Target, an FeS cluster biogenesis domain-containing protein from Paenibacillus: MQITLDQAAKEMISRQLGDQEGQLRLVYDTEGCGCYGITVLHIVNKPQPHDEKLLNDDFPFWVDPQHAVFYEDQLTLKGEPVTRSFKLSGQSQSYNLNMRLEDQR

Starting design, a 93-residue minibinder: SRALPNATEAEREEEIQRYAKFGIDLLRLRLSQLRAASGPPSLQEMLDAAEAVERFFAERLAKRLVVPLDSEVVRRFRREFRERAAEVIREFQ

The predicted pose of the binder on its target:
Amino acid sequence: MQITLDQAAKEMISRQLGDQEGQLRLVYDTEGCGCYGITVLHIVNKPQPHDEKLLNDDFPFWVDPQHAVFYEDQLTLKGEPVTRSFKLSGQSQSYNLNMRLEDQR
Amino acid sequence: SRALPNATEAEREEEIQRYAKFGIDLLRLRLSQLRAASGPPSLQEMLDAAEAVERFFAERLAKRLVVPLDSEVVRRFRREFRERAAEVIREFQ
């Protein structure tokens, strides 16, 4: 499973990380909606014990393997600097068009 | 995630239910996105979305359990998904 970032996403994430260490976690959050989960992006100090690594050249990226089945094998993360949000998509599906980055460090 | 090549019947049933749930989640997401982009989707658009989602998860379930795509366990998944998808489609109409 792989995630590719555009330049805006790299810059926005680097800015939020600053000089402090952090890792990225793709989260399928079932707490907010009653119908289905919502994908969000977290900055964390450590992945969860059972998280699996996403192939990525830019940052340490993780996902819960129980939720990984929901996603396509190749994901794209695009930054939207004006709204300070991200778009997460695969080859044939969009997973979140206005995804927030939450710093949980 | 990891393959489960020697799954028990209980594990197979659990995976069928889990993949059907994720399938329905994705179907609801896709139908909501279609509605937001282009207004209420037609019945044919909803059926096409359901078929695409079903195919995506059927292939992943077959790979997870290391079984042929035309296996009995994958046919059980397709039947379960189709029943739930029909309910979702009726809700959108």

The site on the target combined a helical stretch (P65 to F70), strand residues such as Y28, and loops carrying Y36, Y71 to D73 and Q93 to N98. Many of its side chains were aromatic. The starting binder met it with helix 1, from R18 to Q33, and with F56, F57 and R60 of helix 2.

All structures and binding changes here were computed, not measured. Each design was a single mutation of the incumbent, the best binder up to that point, and was compared with it.

## Design 1: L26A

L26A, in helix 1, was predicted to bind far worse. Leucine had packed against the target's F70 and Q93, whereas alanine only grazed Q93. The binder's Q33 also lost its hold on target S94, and new contacts elsewhere evidently did not compensate. The starting design remained the incumbent.

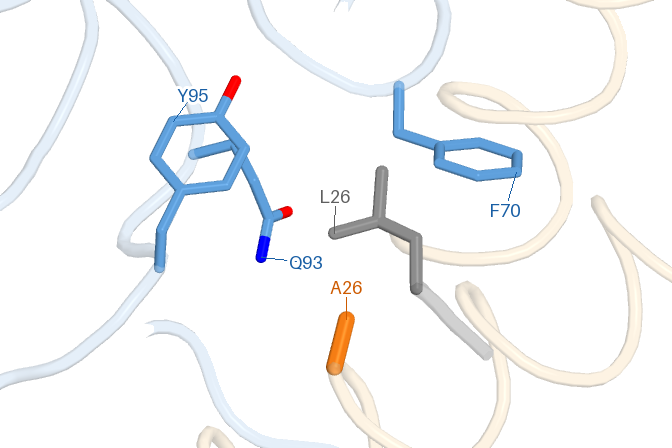
L26A beside target F70, Q93 and Y95, with the old side chain gray, the new one orange and target residues blue. Here and below, any dashes link polar atoms that lie close in one sampled model; the text goes by what most predictions agree on, which may be fewer bonds.

## Design 2: F81Y

Predicted binding was about the same with F81Y. Neither side chain at this helix 3 position made lasting contact with the target, so the added hydroxyl presumably had little to influence. It was not kept.

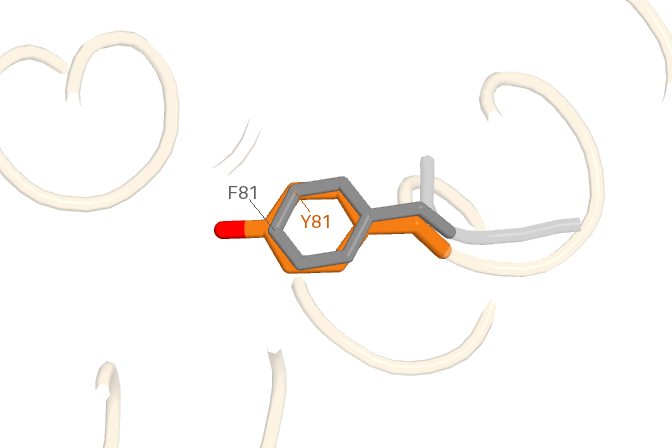
F81Y, with no target residue near enough to draw.

## Design 3: L29R

L29R made predicted binding much weaker and was dropped. This helix 1 leucine had rested against the target's Y36 and Y95. Arginine merely brushed them, the binder shifted, and its L26 came away from target F70. A long, charged side chain was probably a poor substitute for a compact nonpolar one against these rings.

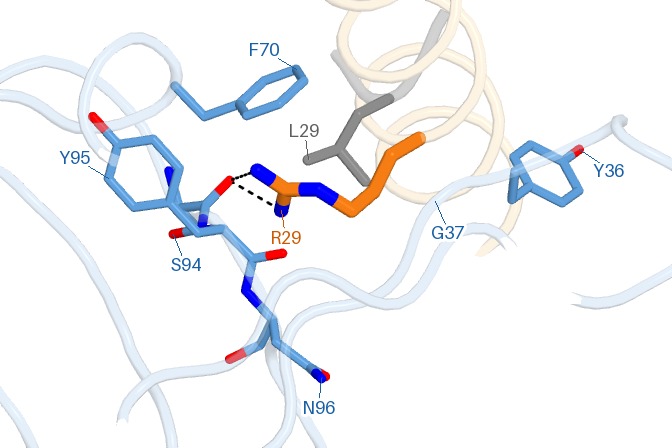
L29R with target Y36, G37, F70, S94, Y95 and N96.

## Design 4: F22Y

With F22Y, in helix 1, the design was predicted to bind far worse. Tyrosine retained phenylalanine's packing against target Y28, H67, V69 and F70, and added a hydrogen bond to the backbone of Q66. These contacts did not explain the loss, though partly burying a hydroxyl can cost more than its hydrogen bond repays. Phenylalanine stayed.

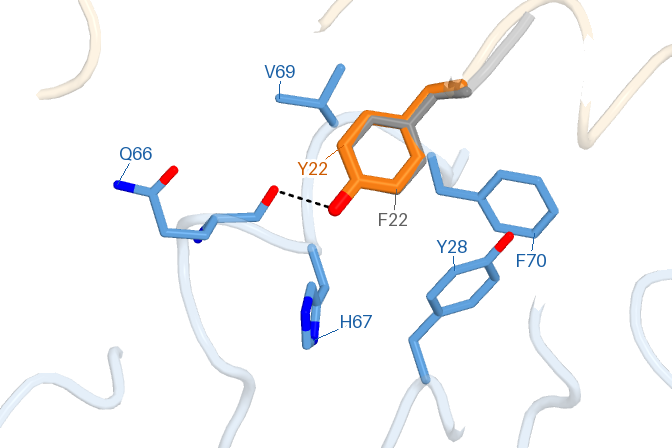
F22Y among target Y28, Q66, H67, V69 and F70.

## Design 5: F22K

F22K also gave much weaker predicted binding and was discarded. The complex could not be placed with confidence, so no contacts could be assigned to lysine. Taken with the tyrosine result, this suggested that the patch around target Y28 and F70 disfavored polar or charged groups at binder position 22.

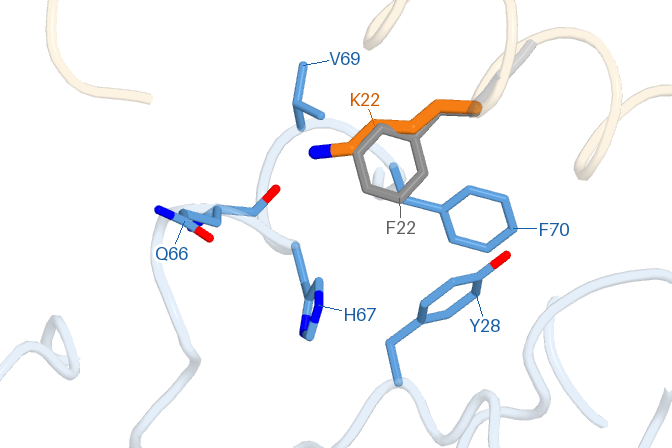
F22K laid onto the incumbent's pose, with target Y28, Q66, H67, V69 and F70.

## Design 6: F56K

F56K, in helix 2, left predicted binding essentially unchanged. Phenylalanine had lain against target E72, while lysine formed a hydrogen bond to target S92. The salt bridge from binder R60 to target D73 disappeared amid other rearrangements. Neither ring nor bridge seemed essential, but the incumbent stood.

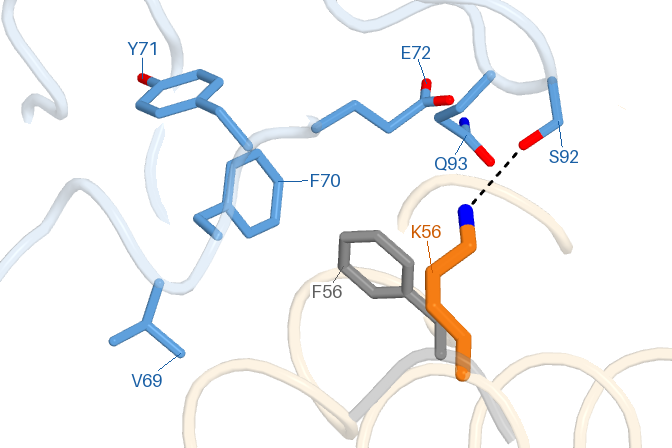
F56K with target V69, F70, Y71, E72, S92 and Q93.

## Design 7: L26H

Predicted binding was weaker with L26H, which was set aside. Histidine preserved the packing on target F70 and Q93, reached Y95, and hydrogen-bonded to Q93 and the F70 backbone. The richer contacts did not account for the outcome, a reminder that an interface can gain bonds without improving.

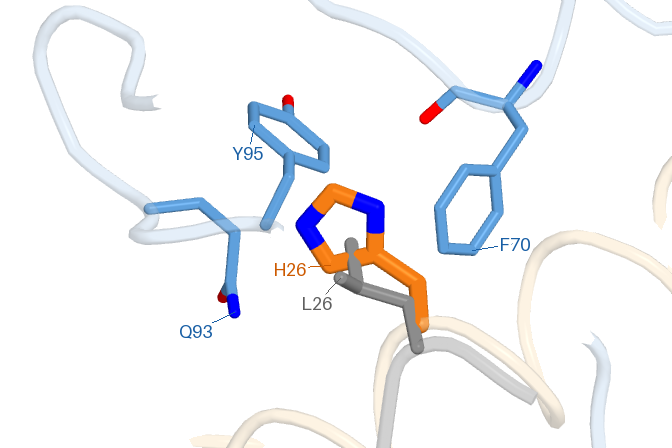
L26H next to target F70, Q93 and Y95.

## Design 8: D25I

The D25I design was predicted to bind much worse. In helix 1, aspartate had hydrogen-bonded to target Y28 and packed against Y36. Isoleucine leaned on Y28 and F70 instead, but its hydrocarbon side chain could not accept a hydrogen bond from the tyrosine hydroxyl. That was the likely cost, and aspartate stayed.

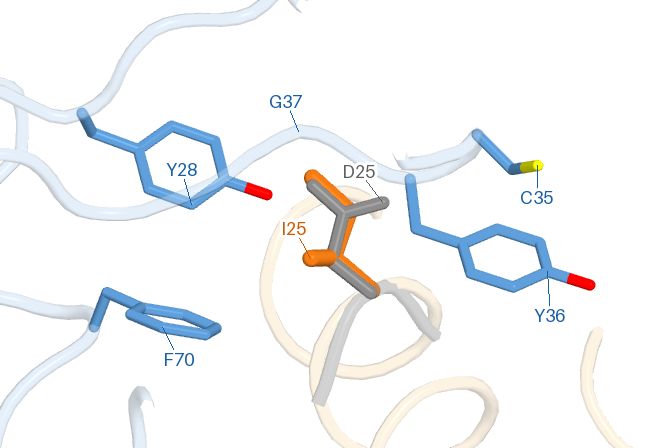
D25I with target Y28, C35, Y36, G37 and F70.

## Design 9: R60L

R60L greatly weakened predicted binding and was not retained. From helix 2, arginine had hydrogen-bonded to the backbone of target V69 and Y71 and paired with D73. Leucine's side chain could do none of this, and no reliable binding arrangement emerged. Since F56K had tolerated losing the salt bridge, the backbone bonding may have mattered more.

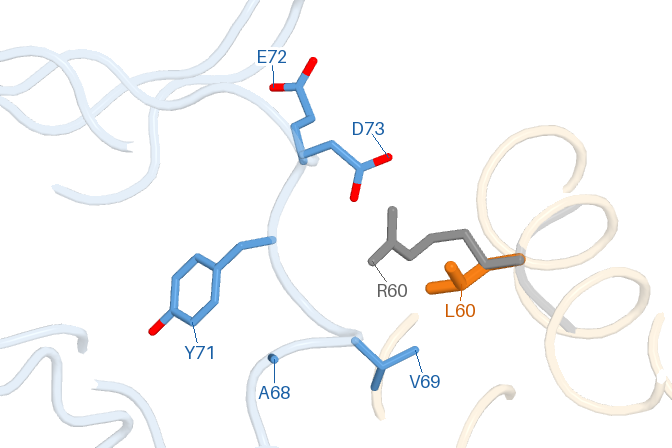
R60L superimposed on the incumbent's pose, with target A68, V69, Y71, E72 and D73.

## Design 10: R28M

R28M made little difference to predicted binding. This helix 1 arginine had packed against target C35 and Y36, and methionine maintained the contact with Y36. The position apparently contributed through its long side chain more than its charge. The incumbent was unchanged.

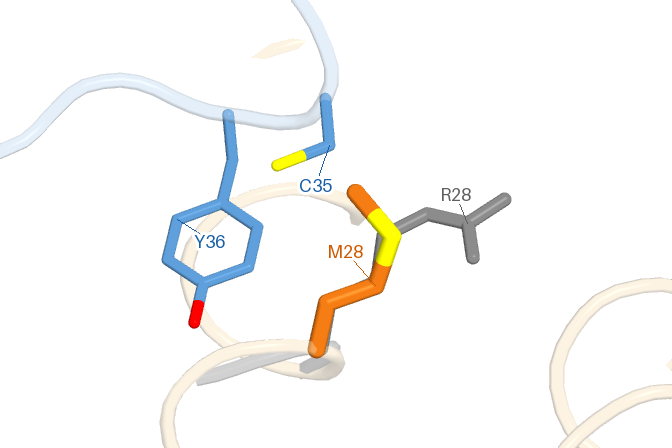
R28M beside target C35 and Y36.

## Design 11: D25E

D25E was predicted to bind about as well as the incumbent and did not replace it. Although longer, glutamate preserved the hydrogen bond to target Y28 and the packing on Y36. Set against isoleucine, it suggested that the carboxylate mattered more than its exact reach.

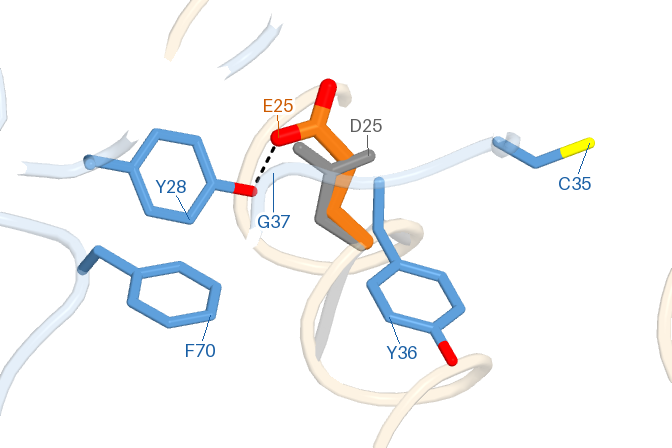
D25E with target Y28, C35, Y36, G37 and F70.

## Design 12: F56G

Predicted binding held steady with F56G. Removing the side chain ended the contact with target E72, and binder R60 again lost its salt bridge. Meanwhile, binder F22 reached target Q66 and binder D25 reached target F70. The ring at position 56 again looked dispensable, though glycine was not adopted.

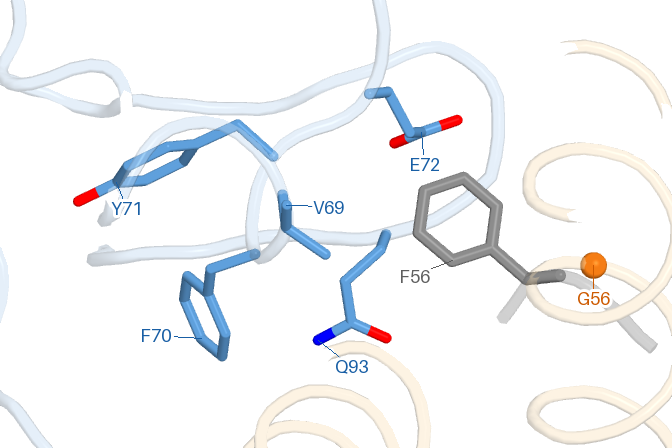
F56G near target V69, F70, Y71, E72 and Q93.

## Design 13: L26S

L26S produced no clear change in predicted binding and was not kept. Serine scarcely reached target F70 and Q93, but binder D25 now packed on F70 and binder R30 hydrogen-bonded to Q93. These neighbors may have compensated. Because similarly small alanine had fared so poorly, size alone could not explain this position.

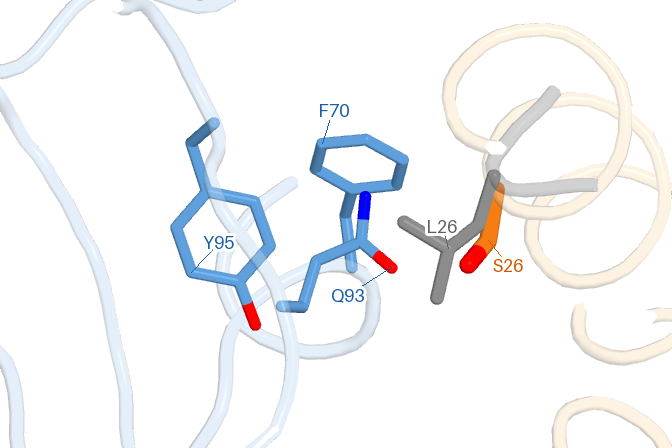
L26S with target F70, Q93 and Y95.

## Design 14: F22L

With F22L, predicted binding was comparable to the incumbent's, and phenylalanine was retained. Leucine gave up target H67 and V69 but still packed against Y28 and F70. Unlike tyrosine and lysine, it was wholly nonpolar, suggesting that this position needed hydrophobic character more than an aromatic ring.

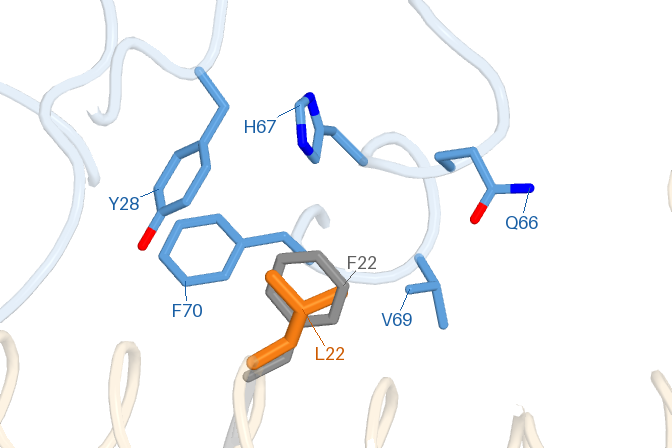
F22L among target Y28, Q66, H67, V69 and F70.

## Design 15: S1T

S1T, in the binder's N-terminal loop, left predicted binding roughly level. Serine had just skimmed target E52, and threonine formed a hydrogen bond to it. Such a bond at a presumably mobile chain end may be worth little. The starting design was still the incumbent.

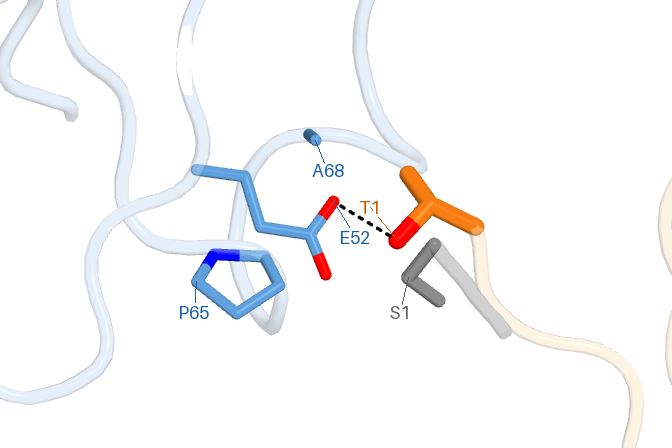
S1T with target E52, P65 and A68.

## Design 16: F56A

F56A was predicted to bind better and became the incumbent. Alanine lost the contact with target E72 and made no lasting one of its own. Binder R18 traded its hydrogen bond to the target's Q66 backbone for packing on V69, binder F22 and D25 gained packing, and the R60 salt bridge opened.

Glycine had caused similar changes without benefit, so the contacts did not fully explain the gain. Alanine may have removed bulk, which lysine retained, while supporting helix 2 better than glycine.

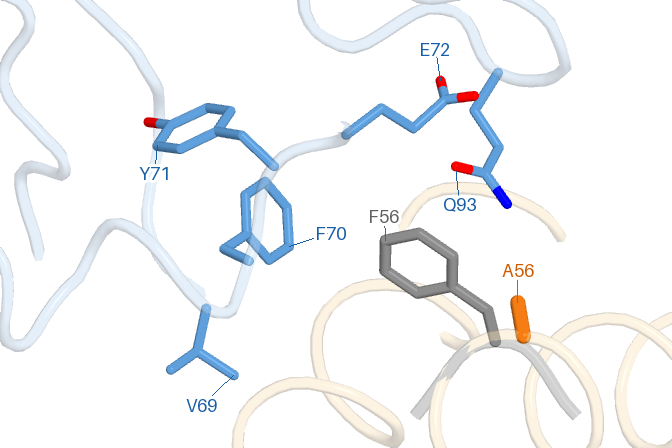
F56A near target V69, F70, Y71, E72 and Q93.

## Design 17: D25F

Added to F56A, D25F made predicted binding far weaker and was dropped. Aspartate had hydrogen-bonded to target Y28 and packed against Y28, Y36 and F70. Phenylalanine held only Y36, and the binder shifted, drawing its F22 away from target Q66 and H67. As with isoleucine, losing the partner for the Y28 hydroxyl was a plausible cause.

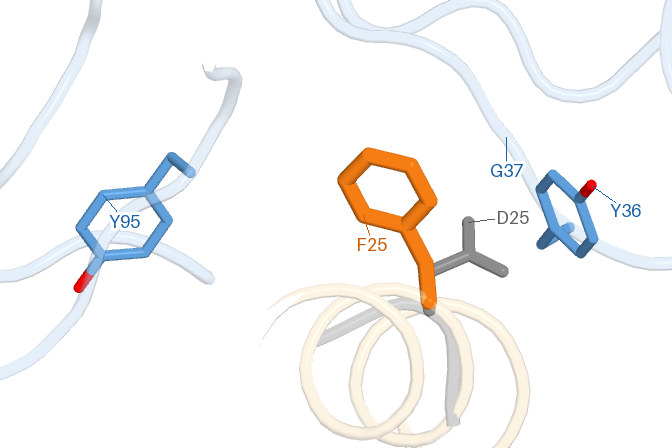
D25F with target Y36, G37 and Y95, the old binder laid onto the new pose.

## Design 18: F57Q

Predicted binding was stronger when F57Q was added to F56A, and this design became the incumbent. The helix 2 phenylalanine had packed against target V69 and F70, whereas glutamine only brushed F70 and Q93. The binder moved: its R18 now packed on target F70 and regained the Q66 backbone bond, and its Y19 hydrogen-bonded to the V69 backbone. Removing the ring probably let helix 1 settle differently, outweighing some lost packing by binder R18 and F22.

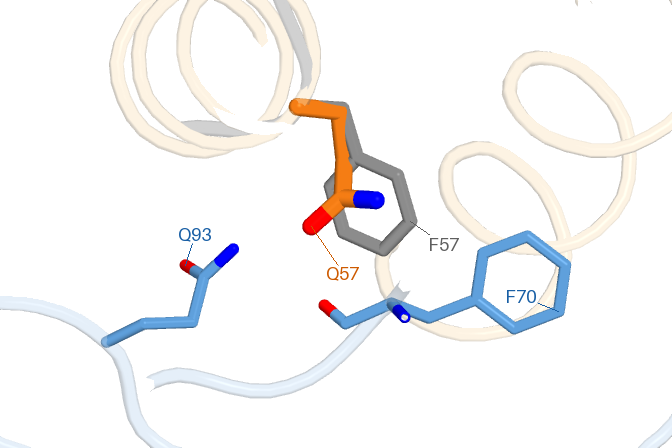
F57Q with target F70 and Q93, the old binder overlaid on the new pose.

## Design 19: S1T

On the F56A/F57Q background, S1T again had little effect on predicted binding and was not kept. Serine had lightly touched target P65, A68 and V69, and threonine made no persistent contact. The N terminus seemed to contribute little in either pose.

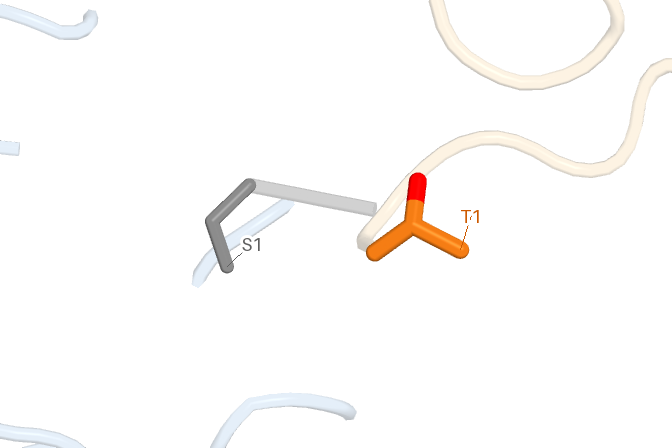
S1T, with the old binder laid onto the new pose and no target residue close enough to draw.

## What the predictions favored

The best design overall carried F56A/F57Q: SRALPNATEAEREEEIQRYAKFGIDLLRLRLSQLRAASGPPSLQEMLDAAEAVERAQAERLAKRLVVPLDSEVVRRFRREFRERAAEVIREFQ

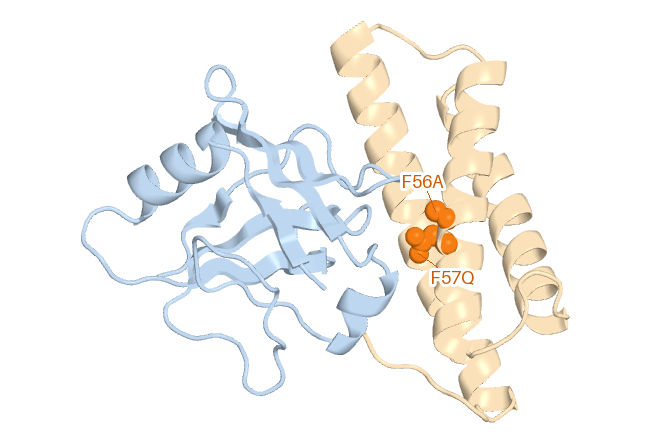
The final complex, with the target pale blue, the binder pale orange and side chains differing from the start as orange spheres.

This design was predicted to bind better than the start, and its modelled interface was confident. Helix 1 supplied most of the contact, from R18 and Y19 on the target's helix to R30 and Q33, which hydrogen-bonded to the target's Q93 to L97 loop. Binder K21 bonded to target Y28, while binder R60 and K63 formed salt bridges with target D73.

The predictions favored a wholly nonpolar side chain, phenylalanine or leucine, at binder position 22 against target Y28 and F70, and a carboxylate at 25 to meet the Y28 hydroxyl. They preferred leucine to arginine at 29, which finally packed on target I38 and N96, and arginine to leucine at 60, beside the target's V69 and Y71 backbone. Position 26 accepted leucine or serine but not alanine or histidine, with no simple rule.

The substitutions to avoid were polar groups at 22, hydrophobic replacements at 25 and 60, and arginine at 29. At 56 and 57, the predictions favored alanine and glutamine over phenylalanine, even though both made less contact with the target.